The target was the ethyl tert-butyl ether degradation protein EthD: MIKSIALLTRKDGMTREEFLRHWVDDHAPMALSVPGLRRYVLSLIVDEPSRADIPDQQVQADGIAELWYDDKASMQQALESPEMKALRAHGAIFIGRIKMFITEEKVIIAGGQAA

The starting binder was a nanobody of 126 residues: QVQLQESGGGLVQAGGSLRLSCAASGNTRYVFRRGWYRQAPGKERELVASINLVGITKYADSVKGRFTISRDNAKNTVYLQMNSLKPEDTAVYYCAAFQREVDSSGGFSDRVTIYWGQGTQVTVSS

The two are predicted to dock like this:
């Protein structure tokens, strides 16, 4: 399982409310058409806590997008699809800066029903 | 679970126009593609036009340049504008909705469920 993580910063002059409308209401549903995309999650940032024992890292983000694929080949096919190209073009309307990470999850606790 | 209702069919002279509508209701959360298919007597059902959530369309070669698919997300409705109609376009037209299946982990599988409308007759006279 391959997971793409994107840190998103809105365009200069855009309010957070305008960004969330573009991102959550308009952009996110379009992802349903991307072939091979297994899971898509928008992580809305609700707090940015600090630790007294570790200096903060300088990171500016208005949201975090998480996309899952079966493997690198599936991700490559999705990235080359007309649907992903259209999704990215739409993202450029409201995203001012982006930082992406391609990761493999090492699942320690699988989730599900808590006891 | 997805219910589709076509309207707008009828009788029209060759060269004329019709606009078909297909309203969707029920649980449409994972519907990622909508389309129009047609079936003439004694023939297999064939794709006419489809549109996905990013606006990418597909058309049968026989209708390119004459037919246009569009959607209205607020009304959960897709349309087929049919111009320059020919007797060969005579068929029952069905709308379709393609829904992604969710597996037990909550992720999308490769499987797709297709929902069909009841069909609307289009007849193009000479």

Residues are numbered sequentially along each chain, not by an antibody scheme. Every structure and binding outcome here is a computational prediction, not a measured result.

The site spanned a helical patch around target M30, L32 and S33, another helix bearing P82, E83 and A86, and a strand carrying R38. The nanobody's CDR1 loop lay against target L32 and S33, CDR2 bridged the helices, and CDR3 reached from target L32 to the strand.

The first design made the mutation F108L in CDR3. Binder F108 rested against target L32 and R38, and its backbone hydrogen-bonded to both the backbone and side chain of R38. By the model, the mutant was more likely to bind, and it became the incumbent, the base for further mutations. Leucine kept the same contacts, so they did not explain the gain, though a smaller, nonaromatic side chain may have fitted more easily.

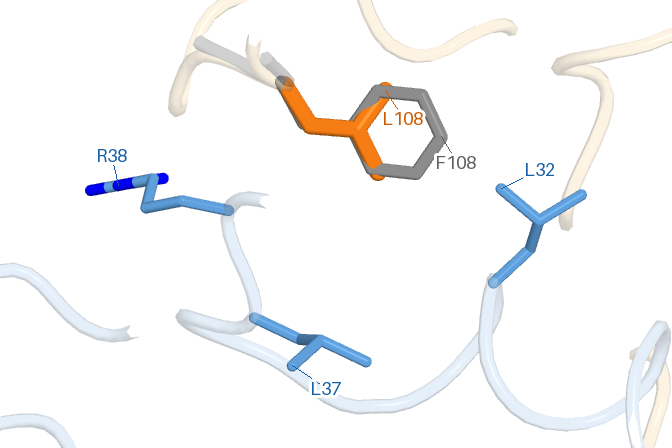
Binder mutation F108L is shown with the old side chain in gray, the new one in orange, and target L32, L37 and R38 in blue. Only one of the repeated predictions is pictured each time, with dashes for its possible hydrogen bonds; the text goes by what most predictions agree on, which may be fewer bonds.

Next, R29W in CDR1 was paired with S105Y in CDR3. Binder R29 only grazed target L32, as S105 did target Q113. The model rated this design far less likely to bind, and it was dropped. W29 found no stable contact, while the backbone of Y105 gained a hydrogen bond to target R39 and binder L108 lost its bond to the side chain of target R38. The bulky replacements may have shifted the loops, but neither was tested alone.

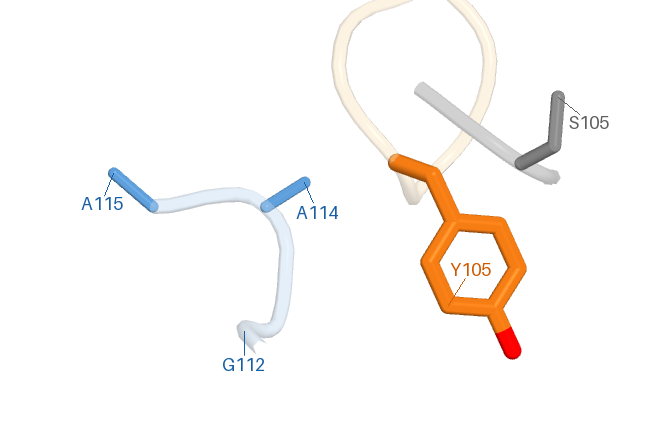
Binder mutation S105Y is shown with target G112, A114 and A115.

The mutation S104R changed a CDR3 serine that brushed target A114, near the end of the chain. The predicted likelihood of binding was about the same, and the incumbent stayed. Arginine made only a glancing contact with target Q113, suggesting that this position lay too far out to matter much.

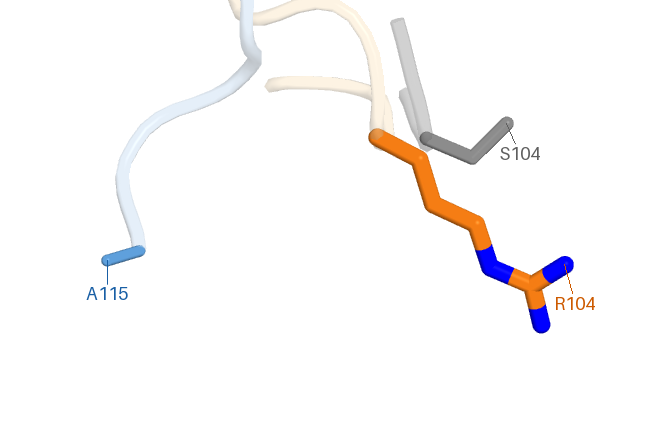
Binder mutation S104R is shown with target A115.

Another design combined F32L in CDR1 with the reversion L108F. Binder F32 leaned on target L32 and hydrogen-bonded through its backbone to S33, while binder L108 lay against target L32 and R38. Binding became far less likely in the model, so neither mutation was kept. Both new residues preserved the old contacts, and binder R100 even gained contact with target L32, leaving no obvious cause. The first design had favored leucine at 108, so the reversion probably contributed, and losing the aromatic ring at 32 may have added to the cost.

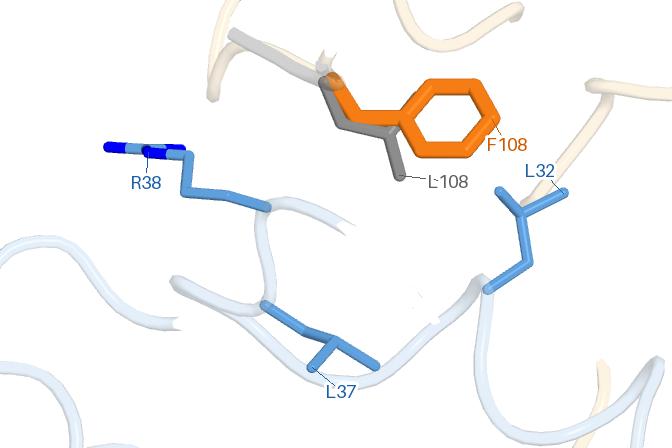
Binder mutation L108F appears beside target L32, L37 and R38.

T28I and L108Y were then made together. Binder T28, in CDR1, had no lasting contact with the target, and L108 still sat against target L32 and R38. This design was more likely to bind, according to the model, and replaced the incumbent. I28 stayed off the interface. Y108 kept leucine's contacts, reached target L37 and hydrogen-bonded to the backbone of target L32, although binder R100 lost its bond to the backbone of target V34. Tyrosine's hydroxyl may have offered something phenylalanine could not, but an indirect effect of T28I remained possible.

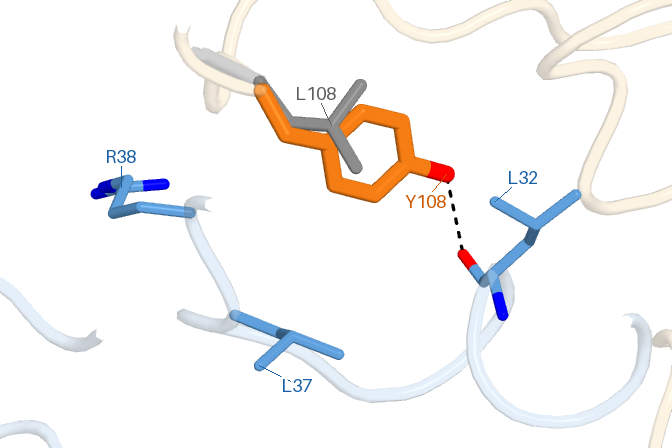
Binder mutation L108Y appears beside target L32, L37 and R38.

The following design carried N52D, Y108H and D110R. Binder N52, in CDR2, touched target S33 and hydrogen-bonded to E83. In CDR3, Y108 contacted target L32, L37 and R38, and D110 formed a salt bridge with R38. The model judged the design far less likely to bind, and it was discarded. It could not be placed reliably on the target, so its contacts were unknown. Charge repulsion was a plausible cause, since N52D put an acid near target E83 and D110R put a positive charge near target R38, but no single mutation could be blamed.

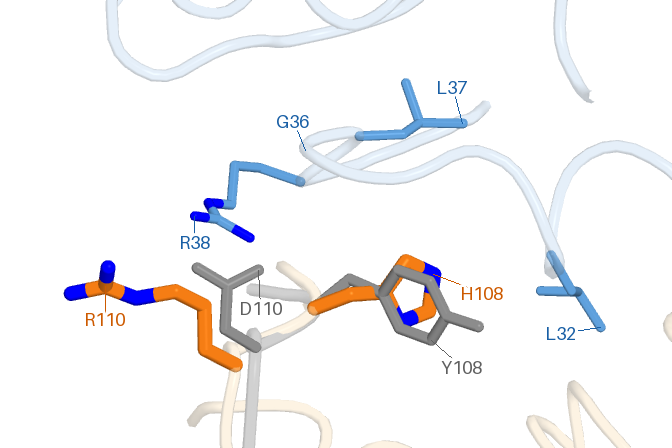
Binder mutations Y108H and D110R are laid onto the earlier design's pose, with target L32, G36, L37 and R38.

F98D, G107N and Y108L came next, all in CDR3. Binder F98 had no consistent target contact, G107 skimmed target R38, and Y108 lay against target L32, L37 and R38. The result was more likely to bind by the model and became the incumbent, with I28 carried along. D98 stayed off the target, while N107 settled against R38. L108 kept its side-chain contacts with target L32 and R38, but lost L37 and retained only the backbone-to-backbone part of its hydrogen bonding. Elsewhere, binder F32 gained contact with target S33, and R100 gained a hydrogen bond to the backbone of target L32. The new side chain at 107 may have helped, though this design alone could not separate the mutations.

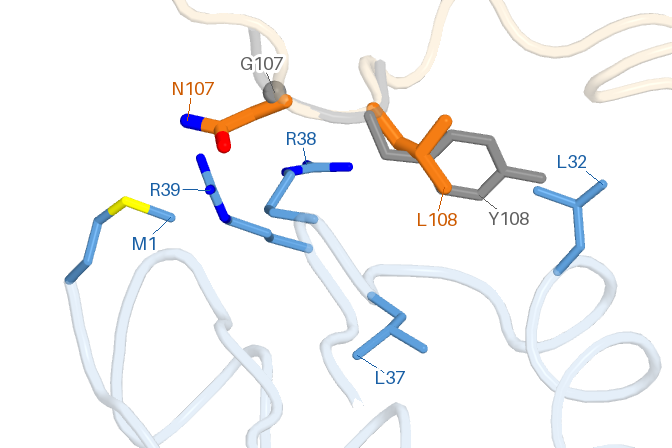
Binder mutations Y108L and G107N are shown with target M1, L32, L37, R38 and R39.

L53I in CDR2 was tried with S109T in CDR3. Binder L53 nestled against target M30 and L32, with its backbone hydrogen-bonded to S33, while S109 hardly reached target R38. The model found the pair less likely to bind, and the incumbent held. Both positions kept their contacts, but binder R100 now lay close to the similarly charged target R38. Isoleucine and threonine both branch near the backbone, which may have nudged the loops into this less favorable arrangement.

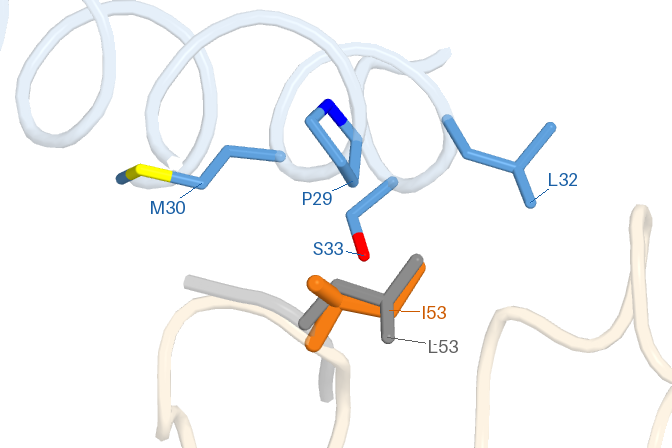
Binder mutation L53I is shown with target P29, M30, L32 and S33.

The reversion N107G removed the binder side chain that lay against target R38. Binding was predicted to be less likely, so asparagine stayed. Glycine made only faint contact with R38. Because this mutation stood alone, it showed that N107 contributed to the incumbent's standing, probably by covering part of the arginine or by making the loop less flexible.

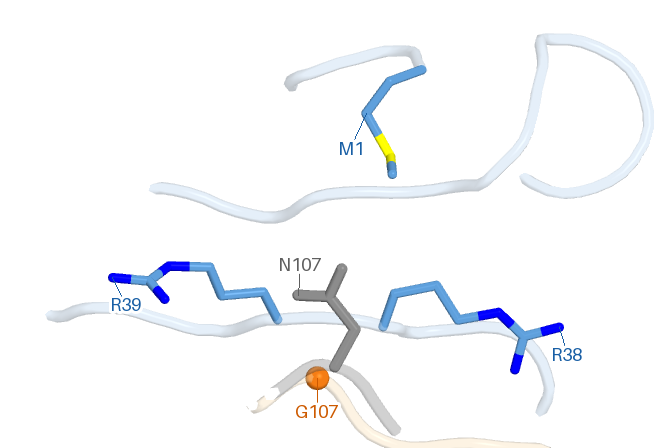
Binder mutation N107G appears with target M1, R38 and R39.

F32Y added a hydroxyl to the CDR1 ring that rested on target L32 and S33. The model saw essentially no change in the likelihood of binding, and F32 was retained. Tyrosine reproduced those contacts and the backbone hydrogen bond to S33, so the site appeared to tolerate the hydroxyl without making use of it.

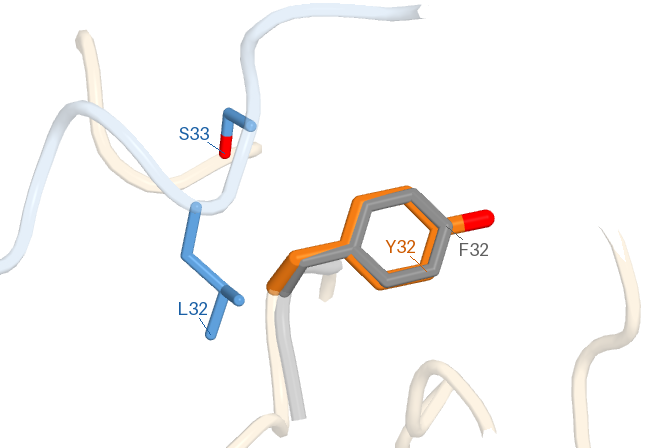
Binder mutation F32Y appears with target L32 and S33.

A further design brought together F32W, N107K and L108M. Binder F32 touched target L32 and S33, N107 touched target R38, and L108 touched target L32 and R38. It came out less likely to bind in the model and was set aside. All those contacts survived, and K107 added a salt bridge with target D70, so the contacts did not account for the decline. Tryptophan's bulk or the flexibility of lysine and methionine may have outweighed the new charge pair.

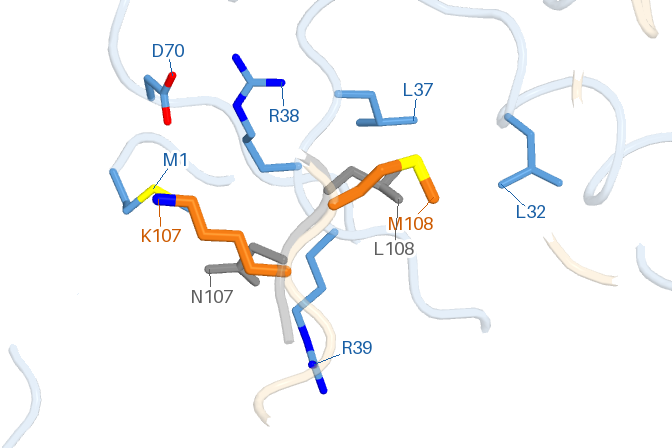
Binder mutations L108M and N107K are shown with target M1, L32, L37, R38, R39 and D70.

Y30L, L53I and N107D changed a residue in each CDR. Binder Y30 lay against target L32, L53 contacted target M30 and L32 and hydrogen-bonded to S33, and N107 met target R38. By the model, this combination was less likely to bind, and it was not kept. L30 scarcely reached target L32. I53 shifted to target P29 and M30, giving up L32 and the bond to S33, and binder N52 also lost contact with S33. D107 stayed against target R38 and formed a salt bridge with R39, which apparently did not make up for the looser fit on the helix.

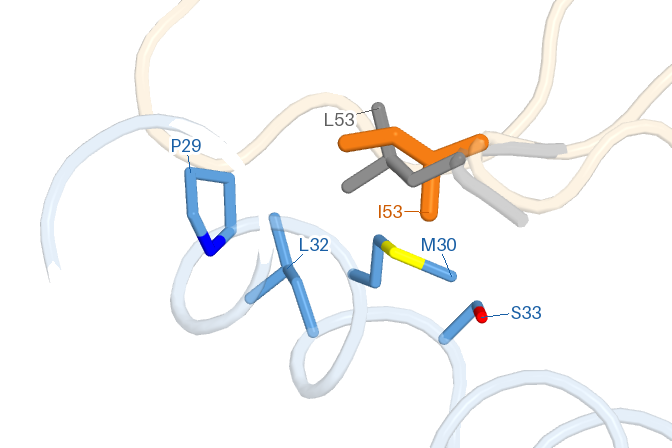
Binder mutation L53I is drawn beside target P29, M30, L32 and S33.

Y30D was then combined with I56L. Binder Y30 contacted target L32, while I56, in CDR2, sat against target P82 and E83. The modelled likelihood of binding fell, leaving the incumbent in place. L56 kept the isoleucine's contacts, but D30 only grazed target L32. A short, charged side chain is a poor partner for leucine, making Y30D the likelier cause, although it was not isolated.

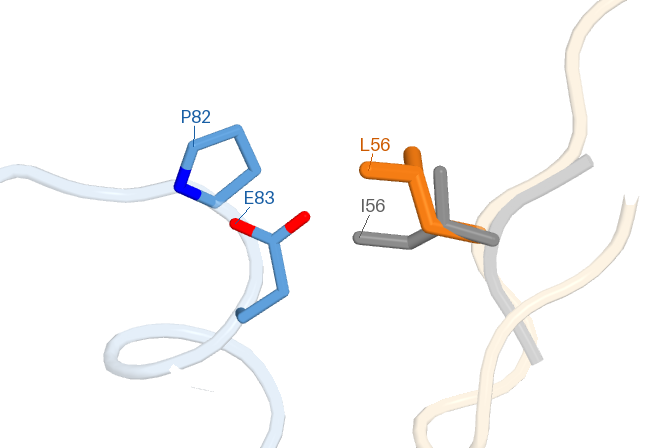
Binder mutation I56L is drawn beside target P82 and E83.

The mutation V54K replaced a CDR2 valine tucked between the helices, against target M30, E83 and A86. This design was far less likely to bind, by the model, and was rejected. No dependable bound structure emerged. Although target E83 offered an opposite charge, the space probably suited a small nonpolar group and could not accommodate a long, charged one.

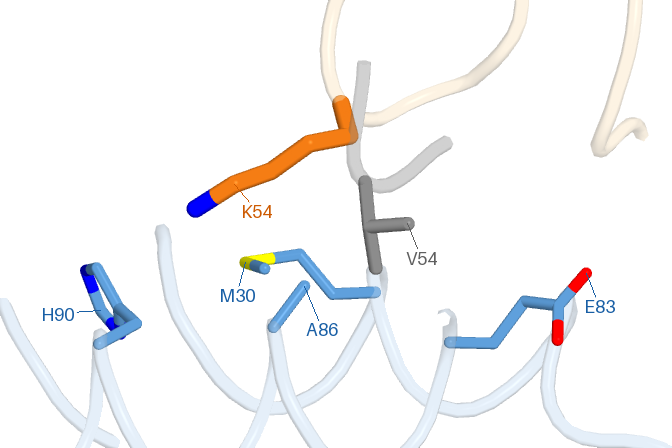
Binder mutation V54K is shown with target M30, E83, A86 and H90.

V54M was paired with S104R. Binder V54 occupied that same space among target M30, E83 and A86, while S104 had no stable contact in this incumbent. The model rated binding far less likely, and the incumbent stood. M54 kept valine's contacts and extended to target S33 and L87, and R104 brushed target Q113. Binder S105 and N107 gained hydrogen bonds to target R39, but binder N52 lost its bond to E83. Since S104R alone had made little difference earlier, methionine was the likelier cause. As with lysine, a longer side chain may have crowded the site, even while touching more of it.

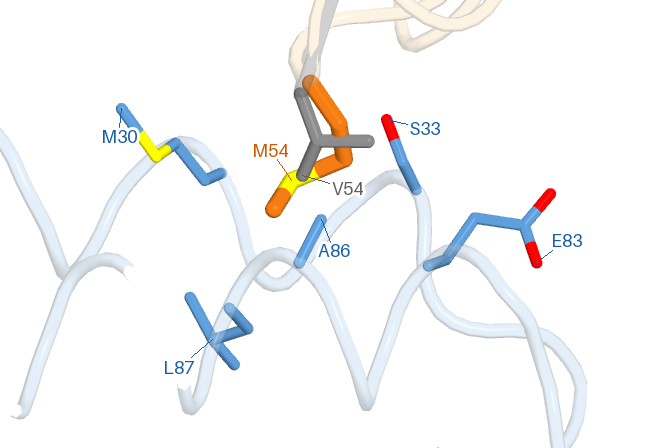
Binder mutation V54M is shown with target M30, S33, E83, A86 and L87.

The best design overall was therefore the seventh, which differed from the start by T28I, F98D, G107N and F108L: QVQLQESGGGLVQAGGSLRLSCAASGNIRYVFRRGWYRQAPGKERELVASINLVGITKYADSVKGRFTISRDNAKNTVYLQMNSLKPEDTAVYYCAADQREVDSSGNLSDRVTIYWGQGTQVTVSS

By the model, it was far more likely to bind than the starting nanobody, though its interface was predicted with only moderate confidence.

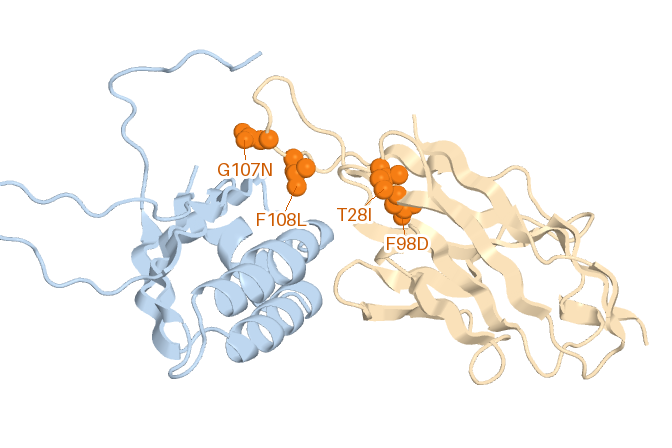
The final complex is shown with the target in pale blue, the binder in pale orange, and the side chains that differ from the start as orange spheres.

Against the helical patch at target M30, L32 and S33, the predictions favored a largely nonpolar binder surface: tyrosine at 30, phenylalanine or tyrosine at 32, and leucine at 53. Between the helices they favored a compact valine at 54, flanked by N52 hydrogen-bonding to target E83 and I56 resting on target P82 and E83. At the strand, they favored surrounding target R38 with asparagine at 107, an acid at 110, and a residue at 108 that paired with its backbone and also reached target L32. Leucine was preferred to phenylalanine there, and tyrosine was also accommodated. Binder R100 added hydrogen bonds to the backbone of target L32 and V34, while I28 and D98 made no stable contact and had no separately established benefit.

The predictions disfavored long side chains at 54 and glycine at 107. With less certainty, because the mutations came in groups, they also disfavored losing the aromatic rings at 30 and 32, isoleucine at 53, and like charges facing target E83 or R38. Designs that preserved the close fit around target L32, S33 and R38 with modestly sized side chains generally fared better in the model than those that added bulk or a salt bridge at the edge of the site.